# A Minibinder Against a Molybdopterin Synthase Sulfur Carrier

The target was the sulfur carrier subunit of molybdopterin synthase from Tenacibaculum, a small protein that delivers sulfur during molybdenum cofactor synthesis. Its site combined a largely hydrophobic strand surface with neighboring loops bearing acidic, aromatic and proline residues.

Target sequence: MKIQLLAFGVASEILSSSSELLFDNTISVAQLKQHLVTEFPKMSKISSFAIAINEEYANDEQQIQNNDVVAIIPPVSGG

Starting binder, 71 residues: SNRMQKKMLKVFMRYKLKVEKLSEKERKKVEKVMEKYYEAQAKAANGDENIDYSGLSEEELDKALDILDKN

Predicted starting complex, target first:
């Protein structure tokens, strides 16, 4: 499975603005979130971030499909 | 509100995918809409509970999407 990852705000400083990720199989949004924190430990410092798939906000149970465009959207405020 | 937020998501994602294919004029028009959104979000991030989107209209978002979709 191949996805395009678009990172916004502070996430783009950690992940790159646009990148490509390869996985052996399809994964859930929750699994992607865990992968990003594992590979990029600084992502754990973002209190929460939302995931969008193909221009729609997604929940943690949604499956990510081959060729999906996935956005990482951090909160605006660091309070 | 929710409709505006969804349209902004589309603008931002399509912009990242298409920016290299836009003319300079088209790019500046889209970027101006994006800047207005960032300014409104920055005001909210400073602890203001009132987010002022008065400088950003759904018509402006639709025009930006037209540029991104047609080119």
């Amino acid at each position: 499975m191949k996805i395009q990852l678009l990172a916004f705000g502070v996430a783009s400083e950690i992940l790159s603005s646009s990148s490509e990720l390869l996985f052996d199989n399809t994964i859930s949004v929750a699994q992607l979130k865990q992968h990003l924190v594992t590979e990029f430990p600084k992502m754990s410092k973002i209190s929460s971030f939302a995931i969008a798939i193909n221009e729609e906000y997604a929940n943690d149970e949604q499956q990510i499909q081959n060729n999906d465009v996935v956005a990482i959207i951090p909160p605006v405020s660091g309070g | 509100s929710n409709r505006m937020q969804k349209k902004m998501l589309k603008v931002f994602m399509r912009y990242k995918l298409k920016v290299e294919k836009l003319s300079e004029k088209e790019r500046k028009k889209v970027e101006k809409v994006m800047e207005k959104y960032y300014e409104a979000q920055a005001k909210a991030a400073n602890g203001d509970e009132n987010i002022d989107y008065s400088g950003l209209s759904e018509e402006e978002l639709d025009k930006a999407l037209d540029i991104l979709d047609k080119n």

The binder's first helix lay against target strand residues Leu6, Phe8, Ala52, Val69 and Ala71 and the loop containing Glu55 and Tyr57. Its second helix reached target Val76. All structures were modelled, and every effect on binding was a computational judgment of a predicted interface, not a measurement.

## K10R and A45V

Binder Lys10 rested against target Glu55, while binder Ala45 only grazed target Val76. The mutant was predicted to bind about as well as the starting design, which was retained. Arg10 kept the Glu55 contact, preserving a positive charge beside the acid, and Val45 packed against Val76 without evident benefit.

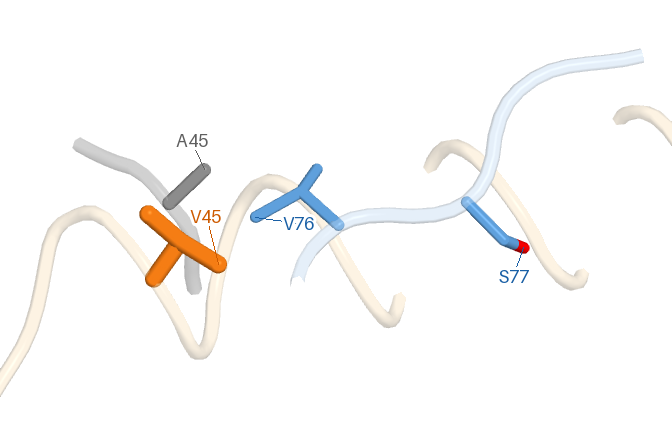
A45V near target Val76 and Ser77, with the old side chain gray, the new one orange and target residues blue. These views use one predicted model apiece and draw its polar contacts as dashes; the text follows the consensus of the predictions, so the two can differ.

## K10D and M13L

Binder Lys10 lay beside target Glu55, and binder Met13 spanned target Leu6, Phe8, Glu55, Val69 and Ala71. This mutant underperformed drastically in silico and could not be placed reliably on the target. Aspartate may have repelled Glu55, or branched leucine may have lacked methionine's reach; the pair could not distinguish these causes.

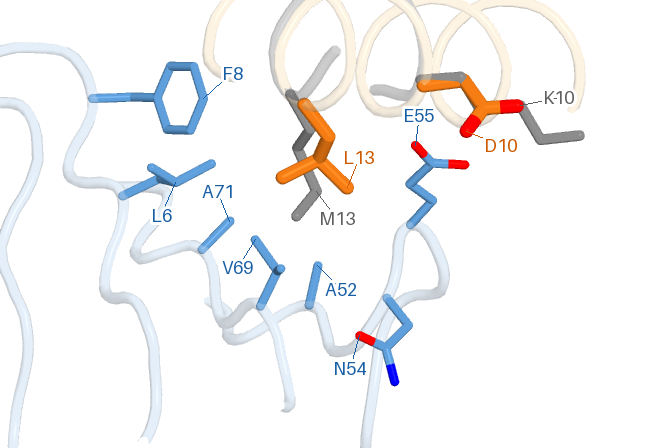
M13L and K10D overlaid on the earlier pose, near target Leu6, Phe8, Glu55 and Val69.

## L9I and Q41A

Binder Leu9 packed against target Ala52, Glu55, Glu56 and Tyr57, and binder Gln41 met target Val76. The changes were predicted to boost binding greatly, and the mutant became the best design so far.

The binder shifted. Ile9 no longer reached Glu56, Ala41 just brushed Tyr57, and binder Met13 left target Phe8. Binder Gln5 gained a backbone hydrogen bond with target Tyr57, while binder Leu17 and Glu39 met target Val69 and Val76, respectively. The new seating may explain the gain, though this pair alone could not assign credit.

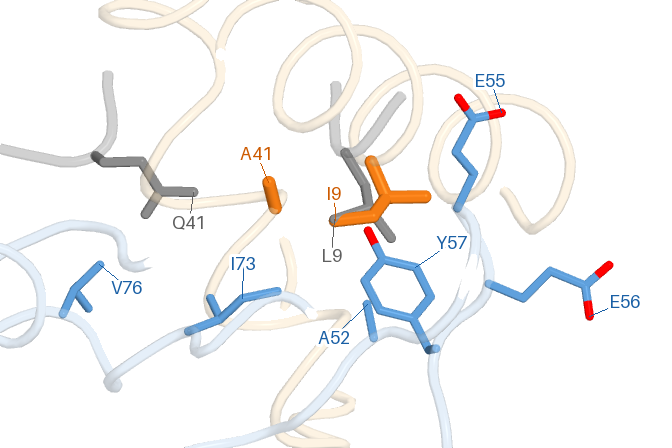
L9I and Q41A with target Ala52, Glu55, Glu56, Tyr57, Ile73 and Val76.

## M13V and N46I

Binder Met13 now touched target Leu6, Glu55, Val69 and Ala71. Binder Asn46 hydrogen-bonded to the target backbone at Ala50 and Ile73 and leaned on Pro75. Replacing both was predicted to destabilize the complex severely. Val13 fell short of Val69 and Ala71, Ile46 made no lasting contact, and the binder moved, losing its recently gained Gln5, Leu17 and Glu39 contacts. Either the shorter side chain or the missing amide could have been responsible.

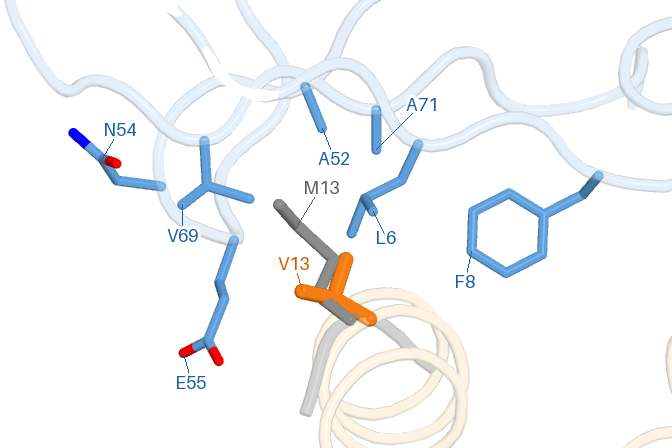
M13V among target Leu6, Phe8, Glu55, Val69 and Ala71.

## N46D

Here only binder Asn46, the partner of the target's Ala50 and Ile73 backbone, was changed. Predicted binding diminished sharply, and no dependable pose emerged. Aspartate has nearly the shape of asparagine, but its charged carboxylate cannot donate hydrogen bonds. The site therefore probably required a neutral donor facing backbone carbonyls.

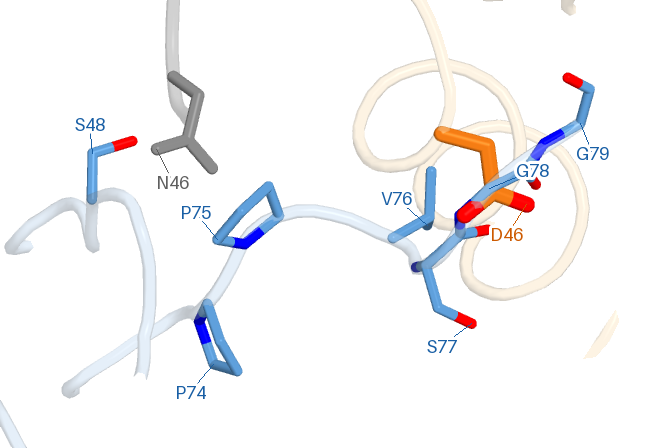
N46D overlaid on the earlier pose, near target Ser48, Pro74, Pro75 and Val76.

## E39Q and N46E

Binder Glu39 lay against target Val76, and binder Asn46 held the target backbone near Pro75. The mutant underperformed badly in silico, leaving its placement uncertain. Glutamate at 46 repeated the charge of aspartate with extra length, making it the likelier cause, although E39Q was not tested alone.

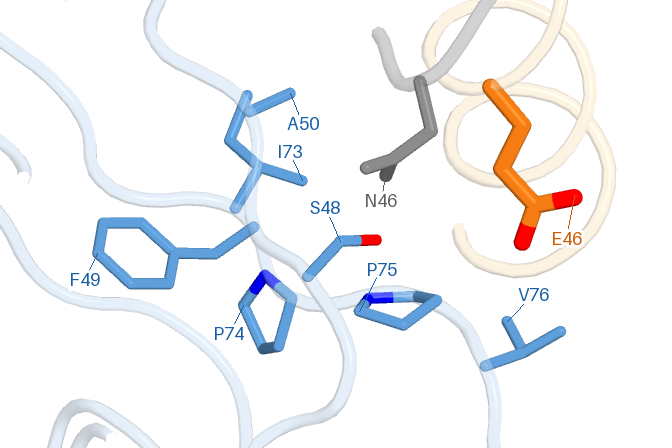
N46E overlaid on the earlier pose, near target Ala50, Ile73, Pro74 and Pro75.

## F12N and L17V

Binder Phe12 packed against target Phe8, and binder Leu17 covered target Leu6 and Val69. Together the changes were predicted to diminish binding severely, with no well-defined complex. Both reduced the nonpolar surface offered to the strands, a plausible explanation that singled out neither.

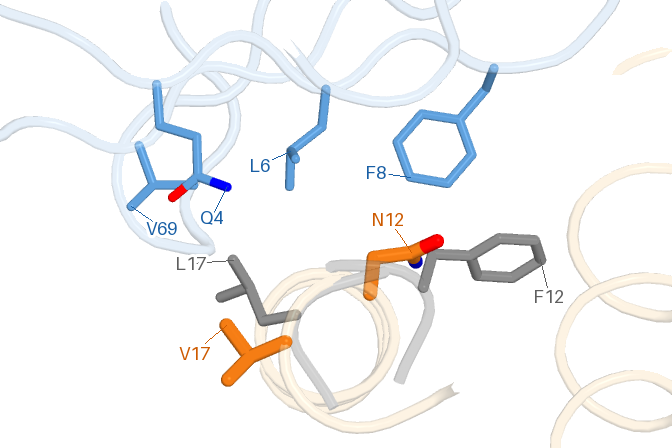
F12N and L17V overlaid on the earlier pose, with target Gln4, Leu6, Phe8 and Val69.

## K10R and E39K

Binder Lys10 touched target Glu55, and binder Glu39 touched target Val76. Predicted stability was essentially unchanged, so the mutant was not adopted. Arg10 formed a salt bridge with Glu55, and Lys39 still met Val76. Tolerance of the charge reversal suggested that this latter contact used the side chain's hydrocarbon stem.

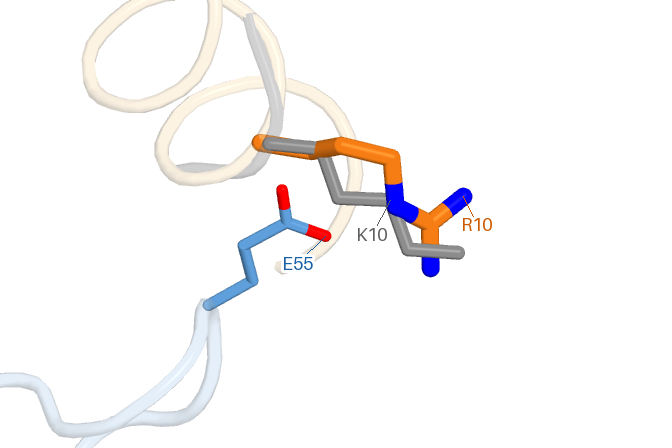
K10R beside target Glu55.

## K16E and A44L

Binder Lys16 lay across target Leu6 and Phe8 and hydrogen-bonded to Ser17 and the Ala7 backbone. Binder Ala44 touched target Tyr57. In silico, the mutant was level with the best design so far and did not replace it. Glu16 kept the packing without the hydrogen bonds, Leu44 found no stable partner, and binder Gln5 lost its bond to Tyr57. These polar contacts appeared dispensable.

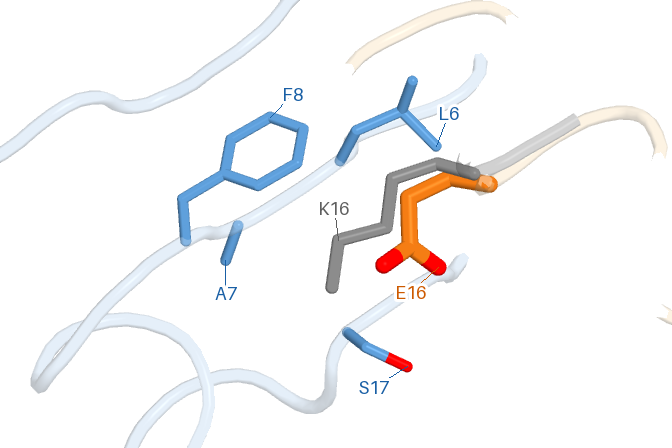
K16E with target Leu6, Ala7, Phe8 and Ser17.

## L17Q and E39R

Binder Leu17 sat on target Leu6 and Val69, and binder Glu39 on target Val76. Strong destabilization was predicted, and the model settled on no trustworthy pose. Since position 39 had accepted a positive charge, the more probable cause was polar glutamine on a hydrophobic patch.

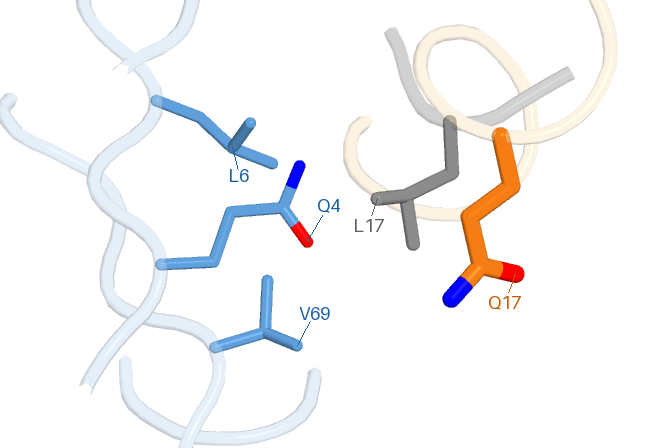
L17Q overlaid on the earlier pose, with target Gln4, Leu6 and Val69.

## K10D

Binder Lys10, the neighbor of target Glu55, was now changed alone. The mutant underperformed by a wide margin in silico and lacked a credible pose. With lysine and arginine both accepted, repulsion between acids was a reasonable inference. This change could also have accounted for the earlier K10D and M13L result, leaving the effect of M13L unknown.

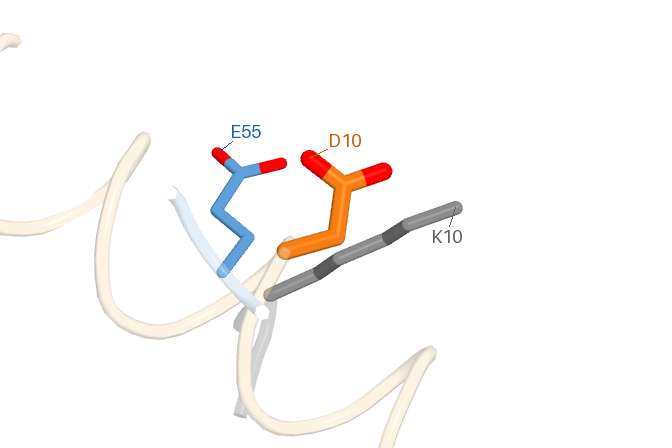
K10D overlaid on the earlier pose, beside target Glu55.

## F12N and N46M

Binder Phe12 contacted target Phe8, while binder Asn46 bonded to the target's Ala50 and Ile73 backbone. Binding was predicted to diminish greatly, and the binder's position was unresolved. The loss of an aromatic contact, of a hydrogen-bond donor, or of both could explain this.

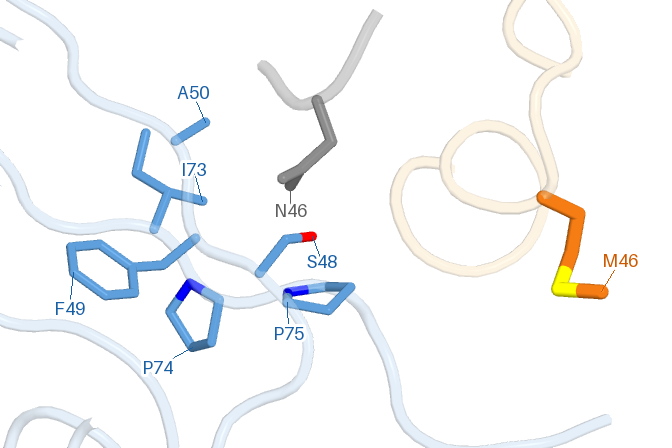
N46M overlaid on the earlier pose, near target Phe49, Ala50, Ile73 and Pro75.

## R14P and A41S

Binder Arg14 formed a salt bridge with target Glu55, and binder Ala41 made glancing contact with target Tyr57. The pair was predicted to destabilize the complex heavily, yielding no reliable arrangement. Proline removed the charge and probably distorted the first helix, though serine may also have contributed.

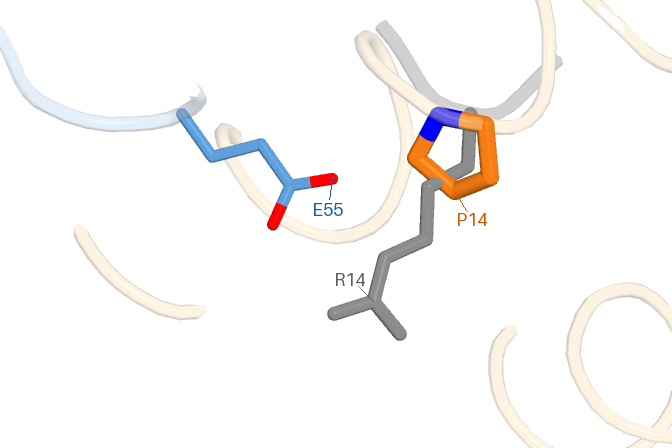
R14P overlaid on the earlier pose, beside target Glu55.

## I9L

Binder Ile9 packed against target Ala52, Glu55 and Tyr57; this change restored the original leucine. The mutant far outperformed the best design so far in silico and took its place. Leu9 regained target Glu56, although binder Gln5 lost its bond to Tyr57. Leucine's shape and greater helix propensity may both have helped.

This design differed from the start only by Q41A, which thus accounted for the earlier predicted gain.

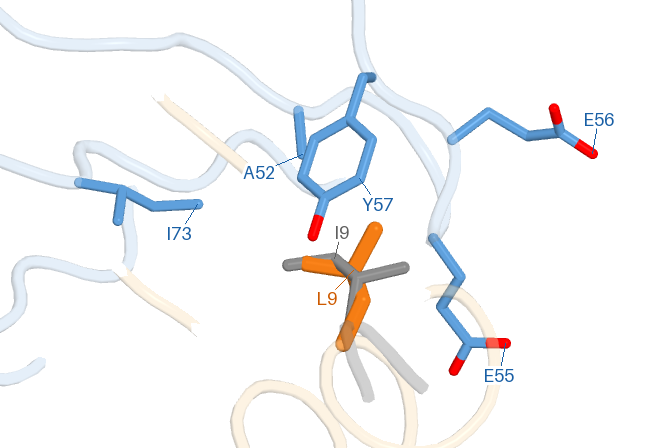
I9L with target Ala52, Glu55, Glu56, Tyr57 and Ile73.

## R14N and N46F

Binder Arg14 paired with target Glu55. Binder Asn46 now bonded to the target backbone at Pro74 as well as Ala50 and Ile73. The changes were predicted to diminish binding steeply. Asn14 offered Glu55 only a hydrogen bond, Phe46 packed against target Ser48, Phe49, Ala50, Pro74 and Pro75, and binder Glu39 left Val76. Broader packing apparently could not replace the lost polar interactions.

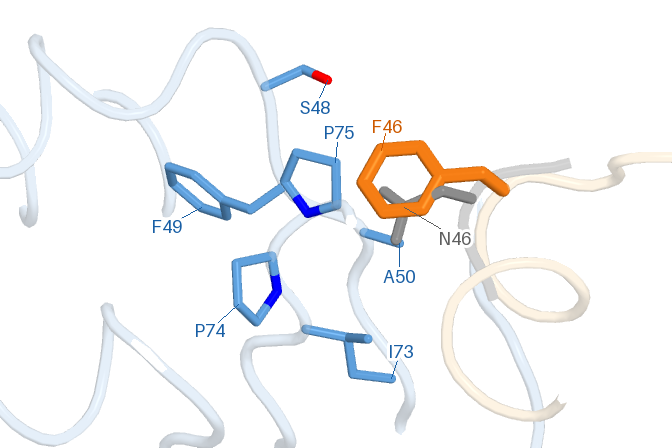
N46F among target Ser48, Phe49, Ala50, Ile73, Pro74 and Pro75.

## E39Q and A45L

Binder Glu39 touched target Val76, and binder Ala45 nestled against target Tyr57 and Ile73. Marked underperformance followed in silico. Gln39 kept its contact, Leu45 additionally reached target Ala50 and Ala52, and binder Tyr38 engaged target Ile73 and Pro74. However, binder Asn46 lost Pro74 and Pro75, suggesting that the bulkier neighbor had disturbed it.

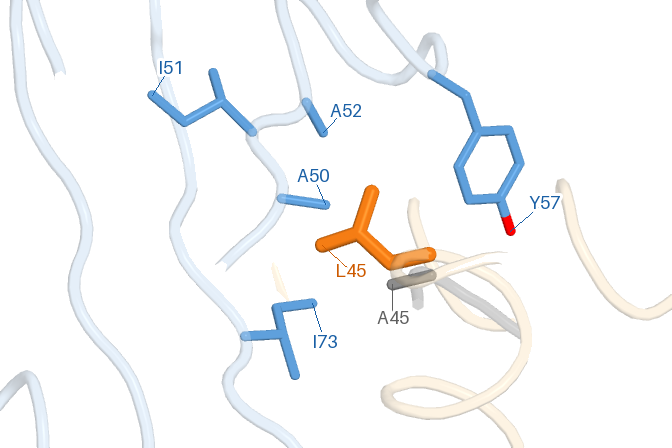
A45L with target Ala50, Ile51, Ala52, Tyr57 and Ile73.

## E24K and A41F

Binder Glu24 had no persistent target contact, and binder Ala41 skimmed target Tyr57. The mutant was predicted to stabilize the complex and became the best design so far. Lys24 remained unengaged, whereas Phe41 packed against target Phe8 and Ile73. This hydrophobic contact was the likely source of the gain, although a charge effect from E24K could not be excluded.

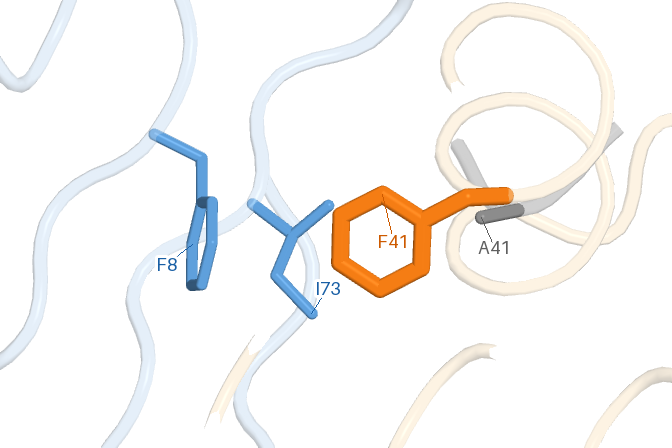
A41F with target Phe8 and Ile73.

## E39A and A44S

Binder Glu39 rested on target Val76, and binder Ala44 lightly touched target Tyr57. Predicted binding hardly moved, and the changes were not kept. Ala39 scarcely reached Val76, Ser44 had no consistent contact, and binder Gln5 packed against Tyr57. Both changed positions seemed peripheral.

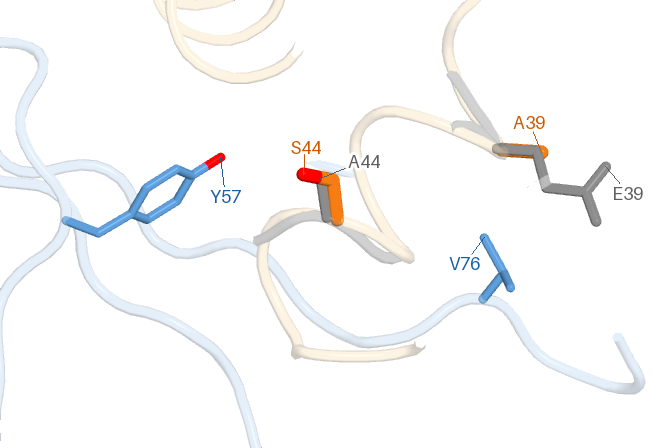
E39A and A44S near target Tyr57 and Val76.

## The resulting design

The best design overall carried E24K and Q41F relative to the start. It far outperformed the starting binder in silico, with a confidently predicted interface.

Final sequence: SNRMQKKMLKVFMRYKLKVEKLSKKERKKVEKVMEKYYEAFAKAANGDENIDYSGLSEEELDKALDILDKN

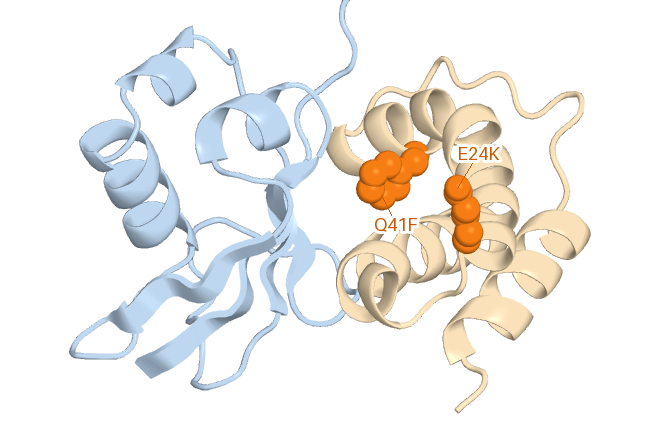
The final complex, with the target pale blue, the binder pale orange and side chains that differ from the start as orange spheres.

## What this target wants from a binder

The predictions favored hydrophobic coverage of the target's strands. Binder position 9 preferred leucine to isoleucine beside target Ala52 and Tyr57. Binder Phe12, Met13 and Leu17 covered target Phe8, Leu6, Val69 and Ala71, and smaller or polar replacements fared poorly, though always in paired changes. At binder position 41, alanine outperformed glutamine, and the best design placed phenylalanine against target Phe8 and Ile73.

The models also favored two polar features: positive side chains at binder positions 10 and 14 beside target Glu55, and binder Asn46 bonded to the target backbone at Ala50, Ile73 and Pro74. Every mutant that replaced this asparagine underperformed severely.

Binder positions 16, 39 and 44 appeared more permissive. The predictions argued against aspartate at 10 or 46 and, less directly, against proline within the first helix or leucine at 45. Added contacts brought no predicted benefit when they came at the expense of the backbone hydrogen bonds made by Asn46.